Designing a minibinder against a LysR family regulator

Our target was a LysR family transcriptional regulator from Gemmatimonadota, or possibly just one domain of it.

Target sequence: MTRLTVRIDFEGSRRLGPGKIALLEAIGATGSITGAAKALGMSYRRAWVLLEETNALFTTPVSETAQGGRQGGGASLTSFGEEIVTRYRSVETALLRSAQGDVRFLEQHLRAGG

The site combined helical residues, including I33, T34, K38, Y44, R45, W48 and E52, with strand residues S63 to T65 and a nearby glycine-rich loop.

We began with this 64-residue binder: MITFDELVKLFKQMNPDNPKDFKAFYELYKKYFDSKDGKELTNREKEFYEVMKQEYKEWLKKRN

Co-folded model of the target and the binder:
């Protein structure tokens, strides 16, 4: 199945795309930056930097330090962070639904795999 | 002594796959946090300290 990848480029070279959203989802699921990094197969450095960039995009933090900082900075999504994920996935779904006919045309003209 | 913001800037710039870059950065990281001995760390510093601790453990595993 063809996947549609969405990146939203805001003014000032600010971007929100699947990498940042996946990180937020993984933080919500694992309860830590290091757990999210493991789940996504990315280095701890990259996960920390990517989260810092994501928190810098908006007026409200998308994540917060969880109580217990015992194991490499427990973390969770703020309610704003959860909303950002929900809104991004809504955009992604709407665009894929709207684009199905155009995507099928492109697929039909792909060179044979292989 | 570098500031925490300068330390973070260097962290973002270093190439972790280059052993010289990683080792040079790790020495700065240690020096920064050793200078903080007995002083209260900000939440951001605590988080960075723990993330870097895990990153170093992974780096050691790759070397051996």
């Amino acid at each position: 199945m063809t996947r549609l990848t969405v990146r939203i480029d805001f003014e000032g070279s600010r971007r929100l795309g699947p990498g940042k959203i996946a990180l937020l989802e993984a933080i919500g699921a694992t309860g830590s930056i290091t757990g999210a990094a493991k789940a996504l197969g990315m280095s701890y450095r990259r996960a920390w930097v990517l989260l810092e960039e994501t928190n810098a995009l908006f007026t409200t933090p998308v994540s917060e330090t969880a109580q217990g900082g015992r194991q490499g900075g427990g973390a969770s999504l703020t309610s704003f962070g959860e909303e950002i994920v929900t809104r991004y996935r809504s955009v992604e779904t709407a665009l894929l639904r709207s684009a199905q006919g155009d995507v099928r045309f492109l697929e039909q003209h792909l060179r044979a795999g292989g | 002594m570098i500031t925490f913001d300068e330390l973070v800037k260097l962290f973002k710039q270093m190439n972790p796959d280059n052993p010289k870059d990683f080792k040079a950065f790790y020495e700065l990281y240690k020096k920064y946090f050793d200078s903080k001995d007995g002083k209260e760390l900000t939440n951001r510093e605590k988080e960075f300290y723990e993330v870097m601790k895990q990153e170093y453990k992974e780096w050691l595993k790759k070397r051996n």

Every structure and outcome here came from computational prediction, not from an assay. Each mutant was built on the best design so far, the template, and compared with it. The first template had no reliably predicted binding pose.

1. We start with F48L, in the binder's third helix. Without a reliable pose, the phenylalanine had no known partners. Binding was expected to decrease relative to the template, which we kept. The mutant had no settled pose either, so contacts offered no explanation.

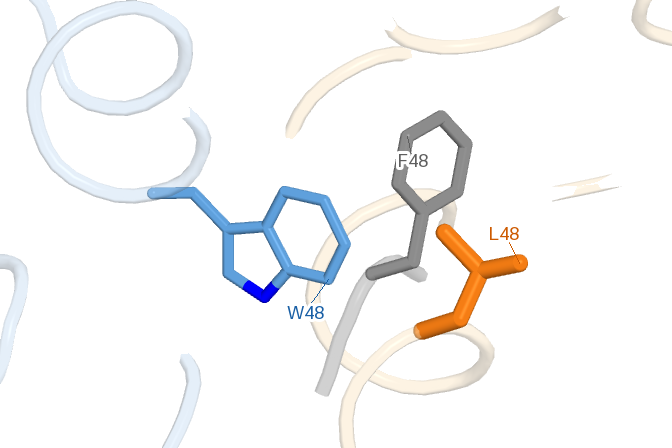
Binder replacement F48L beside target W48, with the old side chain gray, the new one orange and target residues blue. Dashes in these pictures mark polar contacts in a single prediction; the description keeps to bonds found in a majority of the models.

2. Next came Q54E, E55M and R63N, all in the third helix and none with established contacts. The predicted outcome was a large improvement, and this became the template. A pose now emerged, with binder E54 against target T34 and Y44, and binder M55 against target Y44 and R45. Binder N63 made no lasting contact. Methionine plausibly suited the tyrosine ring and arginine stem, but no replacement was tested alone.

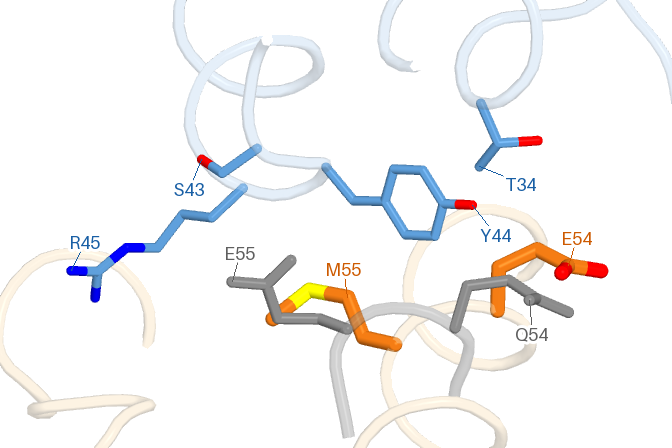
Q54E and E55M with target T34, S43, Y44 and R45.

3. The binder was then changed by F48L and E58M. Its F48 had rested on target W48, while its E58 had touched and hydrogen-bonded to target Y44. What followed was impaired binding in the model, so the template stayed. Both new side chains kept their neighbors, but methionine lost the hydrogen bond. That loss, or the smaller surface of leucine, could have been responsible.

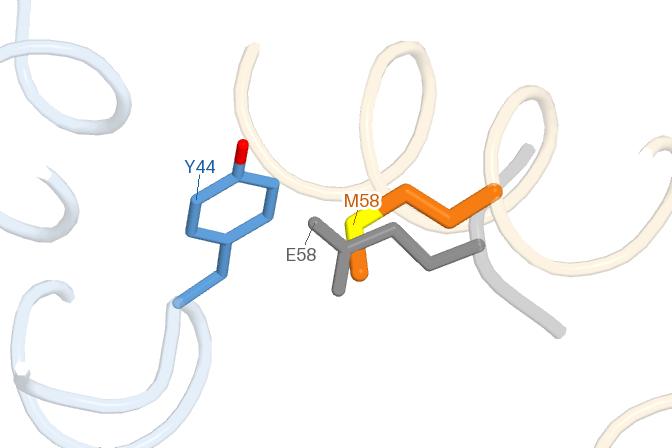
E58M with target Y44.

4. N43W and R44D altered the start of the third helix, where binder N43 had hydrogen-bonded to target T65 and binder R44 had formed a salt bridge with target E52. Following these replacements, the binder was predicted to bind far more weakly, and we dropped them. No dependable pose remained. Aspartate would have faced a like charge, and tryptophan may have crowded the strand.

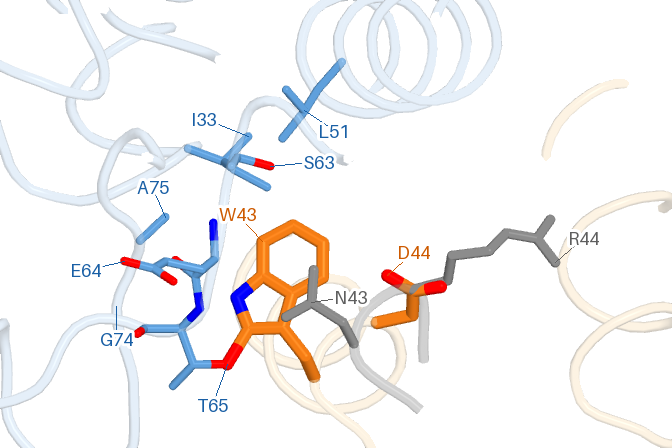
N43W and R44D with target I33, L51, S63 to T65, G74 and A75.

5. This mutant paired P16F with E58M. Binder P16, in a loop, had lain against target R45, and binder E58 had hydrogen-bonded to target Y44. Binding was expected to fall below that of the template, which stood. Phenylalanine still met R45, but the bond to Y44 vanished, as did the one from binder N43 to target T65. Two losing mutants now shared E58M, casting suspicion on it without isolating it.

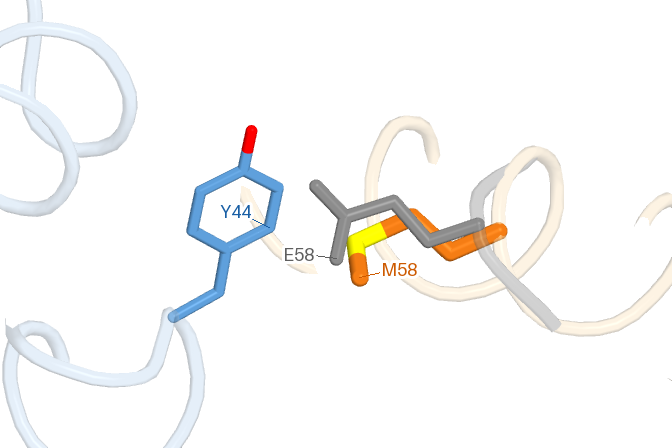
E58M with target Y44.

6. We then made E47M and V51F, midway along the third helix. Binder E47 had touched target I33 and T65 and hydrogen-bonded to S63; binder V51 had sat against target I33, Y44 and W48. The computed outcome was an improvement, giving a new template. Methionine spanned target I33, W48 and S63 to T65, while phenylalanine added target T34. Elsewhere, binder E58 gained a salt bridge to target K38, and binder N43 shifted its hydrogen bond from target T65 to the S63 backbone. The first helix gave up some contacts. Greater nonpolar coverage may have helped, though neither replacement could claim the credit.

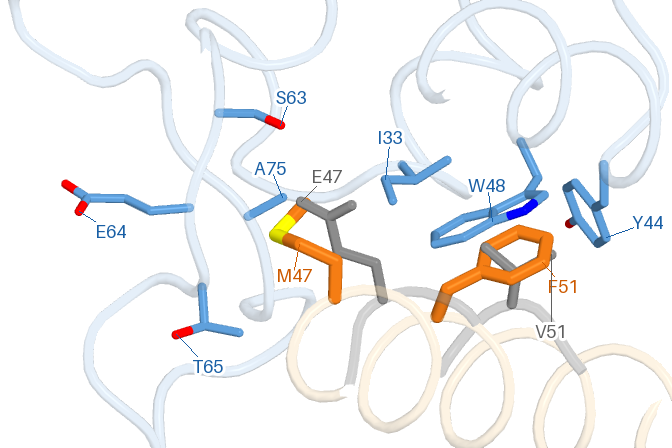
E47M and V51F with target I33, Y44, W48, S63 to T65 and A75.

7. Here the binder received E40K and F51V. Its loop residue E40 had no persistent partner, and its F51 had covered target I33, T34, Y44 and W48. The model indicated impaired binding, and we retained the template. Lysine found no partner, valine lost T34, and binder M47 left target W48, although binder V8 and F11 regained contacts. Either the charge reversal or the altered packing might have cost more than was recovered.

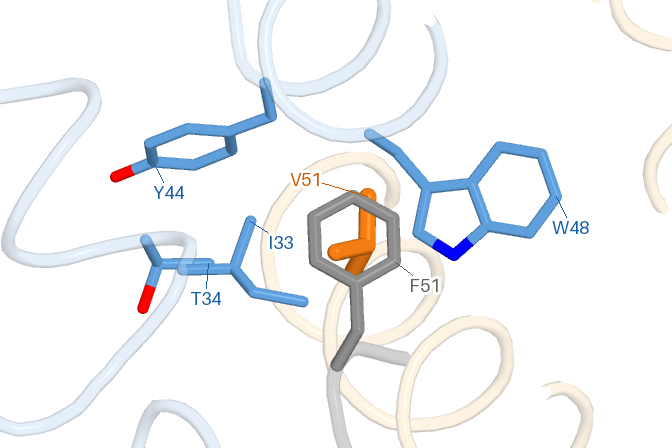
F51V with target I33, T34, Y44 and W48.

8. Now we tried F48L alone, on a template whose F48 lay against target W48. This mutant was predicted to bind much more weakly and was set aside. It no longer had a credible pose, suggesting that leucine, although hydrophobic, could not stand in for a flat aromatic ring against the tryptophan.

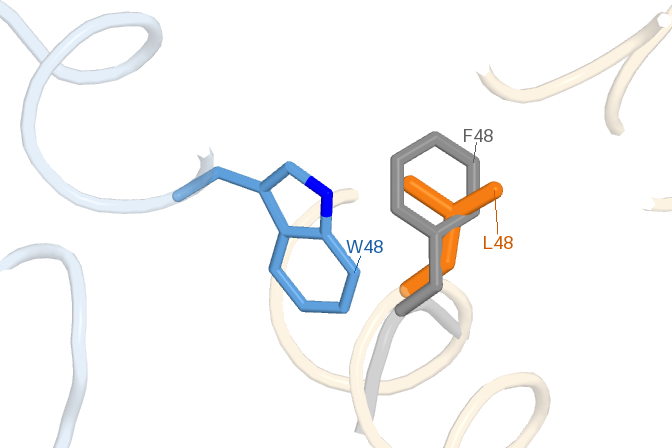
F48L with target W48, the mutant superimposed on the template's pose.

9. F51E and E58K came together. Binder F51 had occupied the largely nonpolar patch around target I33, Y44 and W48, and binder E58 had touched target Y44 and paired with K38. Binding was expected to decrease sharply, leaving the template in place. The pose became uncertain. Burying a carboxylate and bringing two lysines together were both plausible penalties.

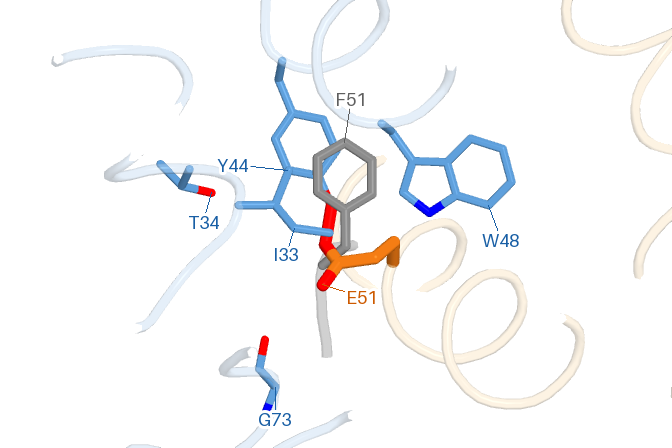
F51E with target I33, T34, Y44, W48 and G73.

10. The next replacements were K46R and E58G. Binder K46 had only grazed target T65, while binder E58 had engaged target K38 and Y44. The predicted outcome was a decline, so neither was kept. Arginine likewise only brushed T65, and glycine held no contact. Losing the salt bridge, with glycine perhaps also loosening the helix, seemed the likelier cause.

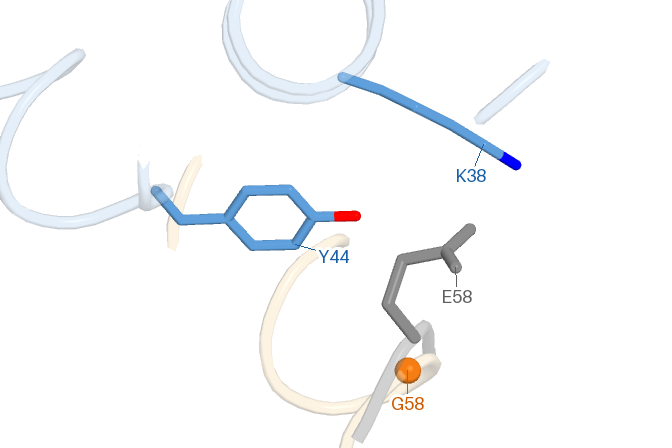
E58G with target K38 and Y44.

11. The binder was changed by N43H and W59F. Its N43 had touched target P61 and hydrogen-bonded to the S63 backbone; its W59 had no regular contact. What followed was a predicted enhancement, and we adopted both. Histidine kept those interactions and added target N55, although binder M47 lost target I33. Binder F59 stayed off the interface. A polar ring may have fitted the strand edge better, but an indirect contribution from W59F remained possible.

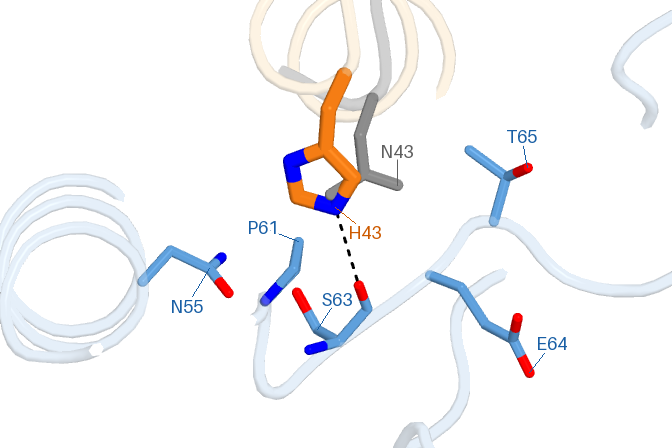
N43H with target N55, P61 and S63 to T65.

12. Then came H43F and E54Y. Binder H43 had met target N55 and P61 and bonded to the S63 backbone, and binder E54 had touched target T34. Following these replacements, modelled binding was far weaker, and the template stayed. No trustworthy pose survived. Phenylalanine lacked the hydrogen-bonding nitrogens of histidine, and tyrosine may have been too bulky beside T34; we could not separate the two.

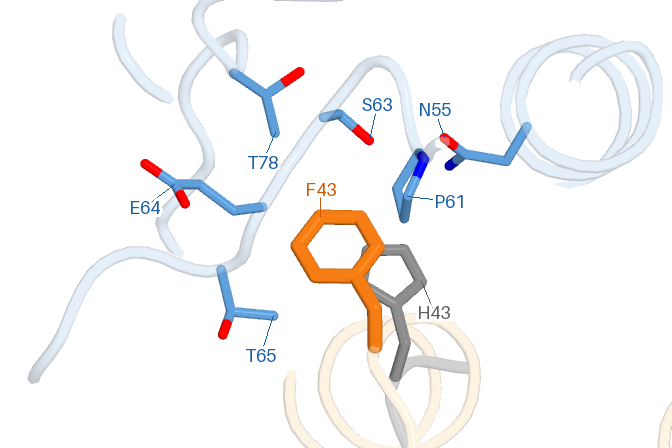
H43F with target N55, P61, S63 to T65 and T78.

13. F48Y added a hydroxyl to the binder ring that lay on target W48. Binding was expected to drop steeply, and we kept phenylalanine. Tyrosine still touched W48, binder M47 lost that contact, and binder V8 and P16 gained contacts with target W48 and R45, respectively. These shifts hardly explained so large an effect. Perhaps the hydroxyl was poorly accommodated in nonpolar surroundings.

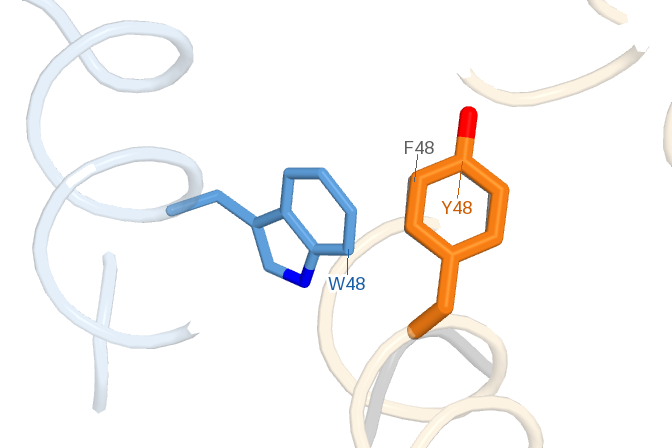
F48Y with target W48.

14. We next made F51V by itself, where binder F51 had contacted target I33, T34, Y44 and W48. The computed outcome was an improvement, and this became the template. Valine gave up T34, but binder F4 and V8 now reached target W48, and the backbone of binder F11 bonded to target R45 in place of binder K12. Binder H43 left target P61 and the S63 backbone. The smaller side chain may have let the first helix settle closer. Mutant 7 had lost with this same replacement, but it also carried E40K and lacked N43H and W59F, so context evidently mattered.

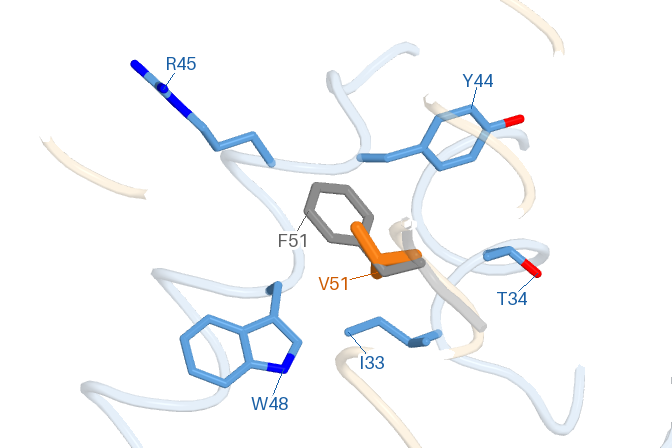
F51V with target I33, T34, Y44, R45 and W48, the earlier binder superimposed on the mutant's pose.

15. This mutant carried H43Q and E54I. Binder H43 had lain along target S63 and E64, hydrogen-bonding to S63 and to both the side chain and backbone of T65. Binder E54 had touched target T34 and Y44. A severe impairment was predicted, so the template held. Glutamine kept E64 and T65 but lost S63, while isoleucine kept both neighbors. Binder R44 also lost its backbone hydrogen bond to target W48. Those missing bonds may have mattered, as may the lost charge at binder position 54.

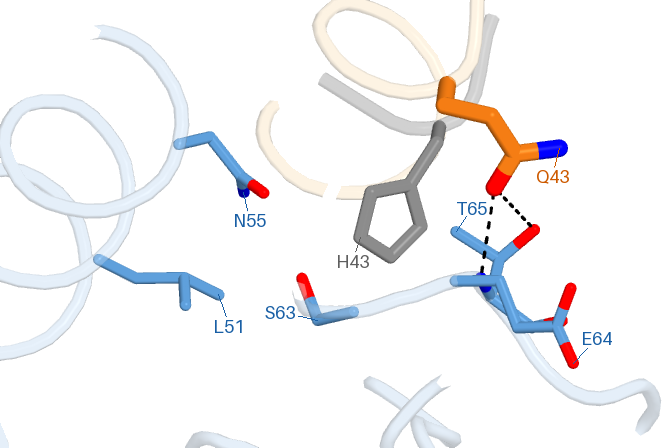
H43Q with target L51, N55 and S63 to T65.

16. H43D alone replaced the histidine that had engaged target S63, E64 and T65. This mutant was predicted to bind more weakly and was not kept. Aspartate held only T65, binder M47 shifted its packing, and the backbone bond from binder R44 to target W48 disappeared. A short, negative side chain probably could not span the strand and was poorly matched to nearby target E64.

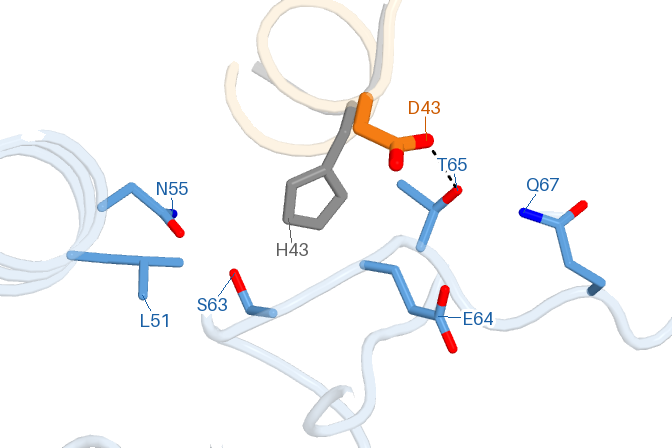
H43D with target L51, N55, S63 to T65 and Q67.

The best design was therefore mutant 14, with a confidently modelled interface and far better predicted binding than the start. It carried N43H, E47M, Q54E, E55M, W59F and R63N, with position 51 back at valine.

Final sequence: MITFDELVKLFKQMNPDNPKDFKAFYELYKKYFDSKDGKELTHREKMFYEVMKEMYKEFLKKNN

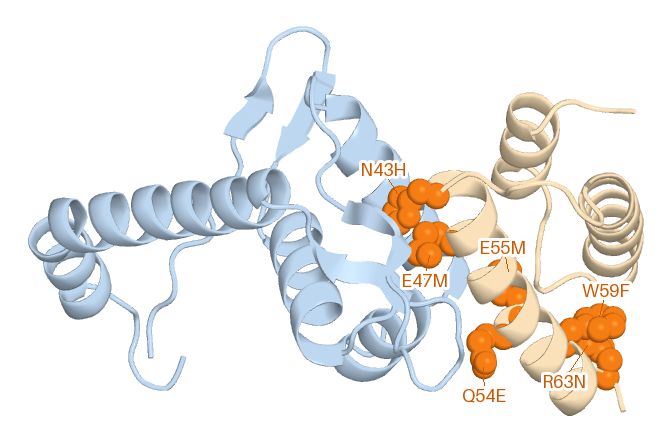
The whole final complex, with the target pale blue, the binder pale orange and side chains that differ from the start as orange spheres.

So what did this target want? The predictions favored a nonpolar cluster around target W48, made from binder F4, V8, F11, F48 and V51. Phenylalanine at binder position 48 had the clearest support, since leucine and tyrosine each failed alone. Position 51 took either hydrophobic residue tried, with compact valine preferred in the final context. Methionines at 47 and 55 covered target I33 and Y44, respectively, though neither was tested alone.

Around that core, the predictions favored polar partners: binder H43 bonding to target S63 and T65, binder R44 pairing with target E52, and binder glutamates at 54 and 58 beside target Y44. Backbone groups of binder F11 and M14 held target R45. They argued against aspartate at binder position 43 and, less conclusively because the replacements came in pairs, against nonpolar rings there, a charge at 51, a reversed charge at 44, and giving up either glutamate.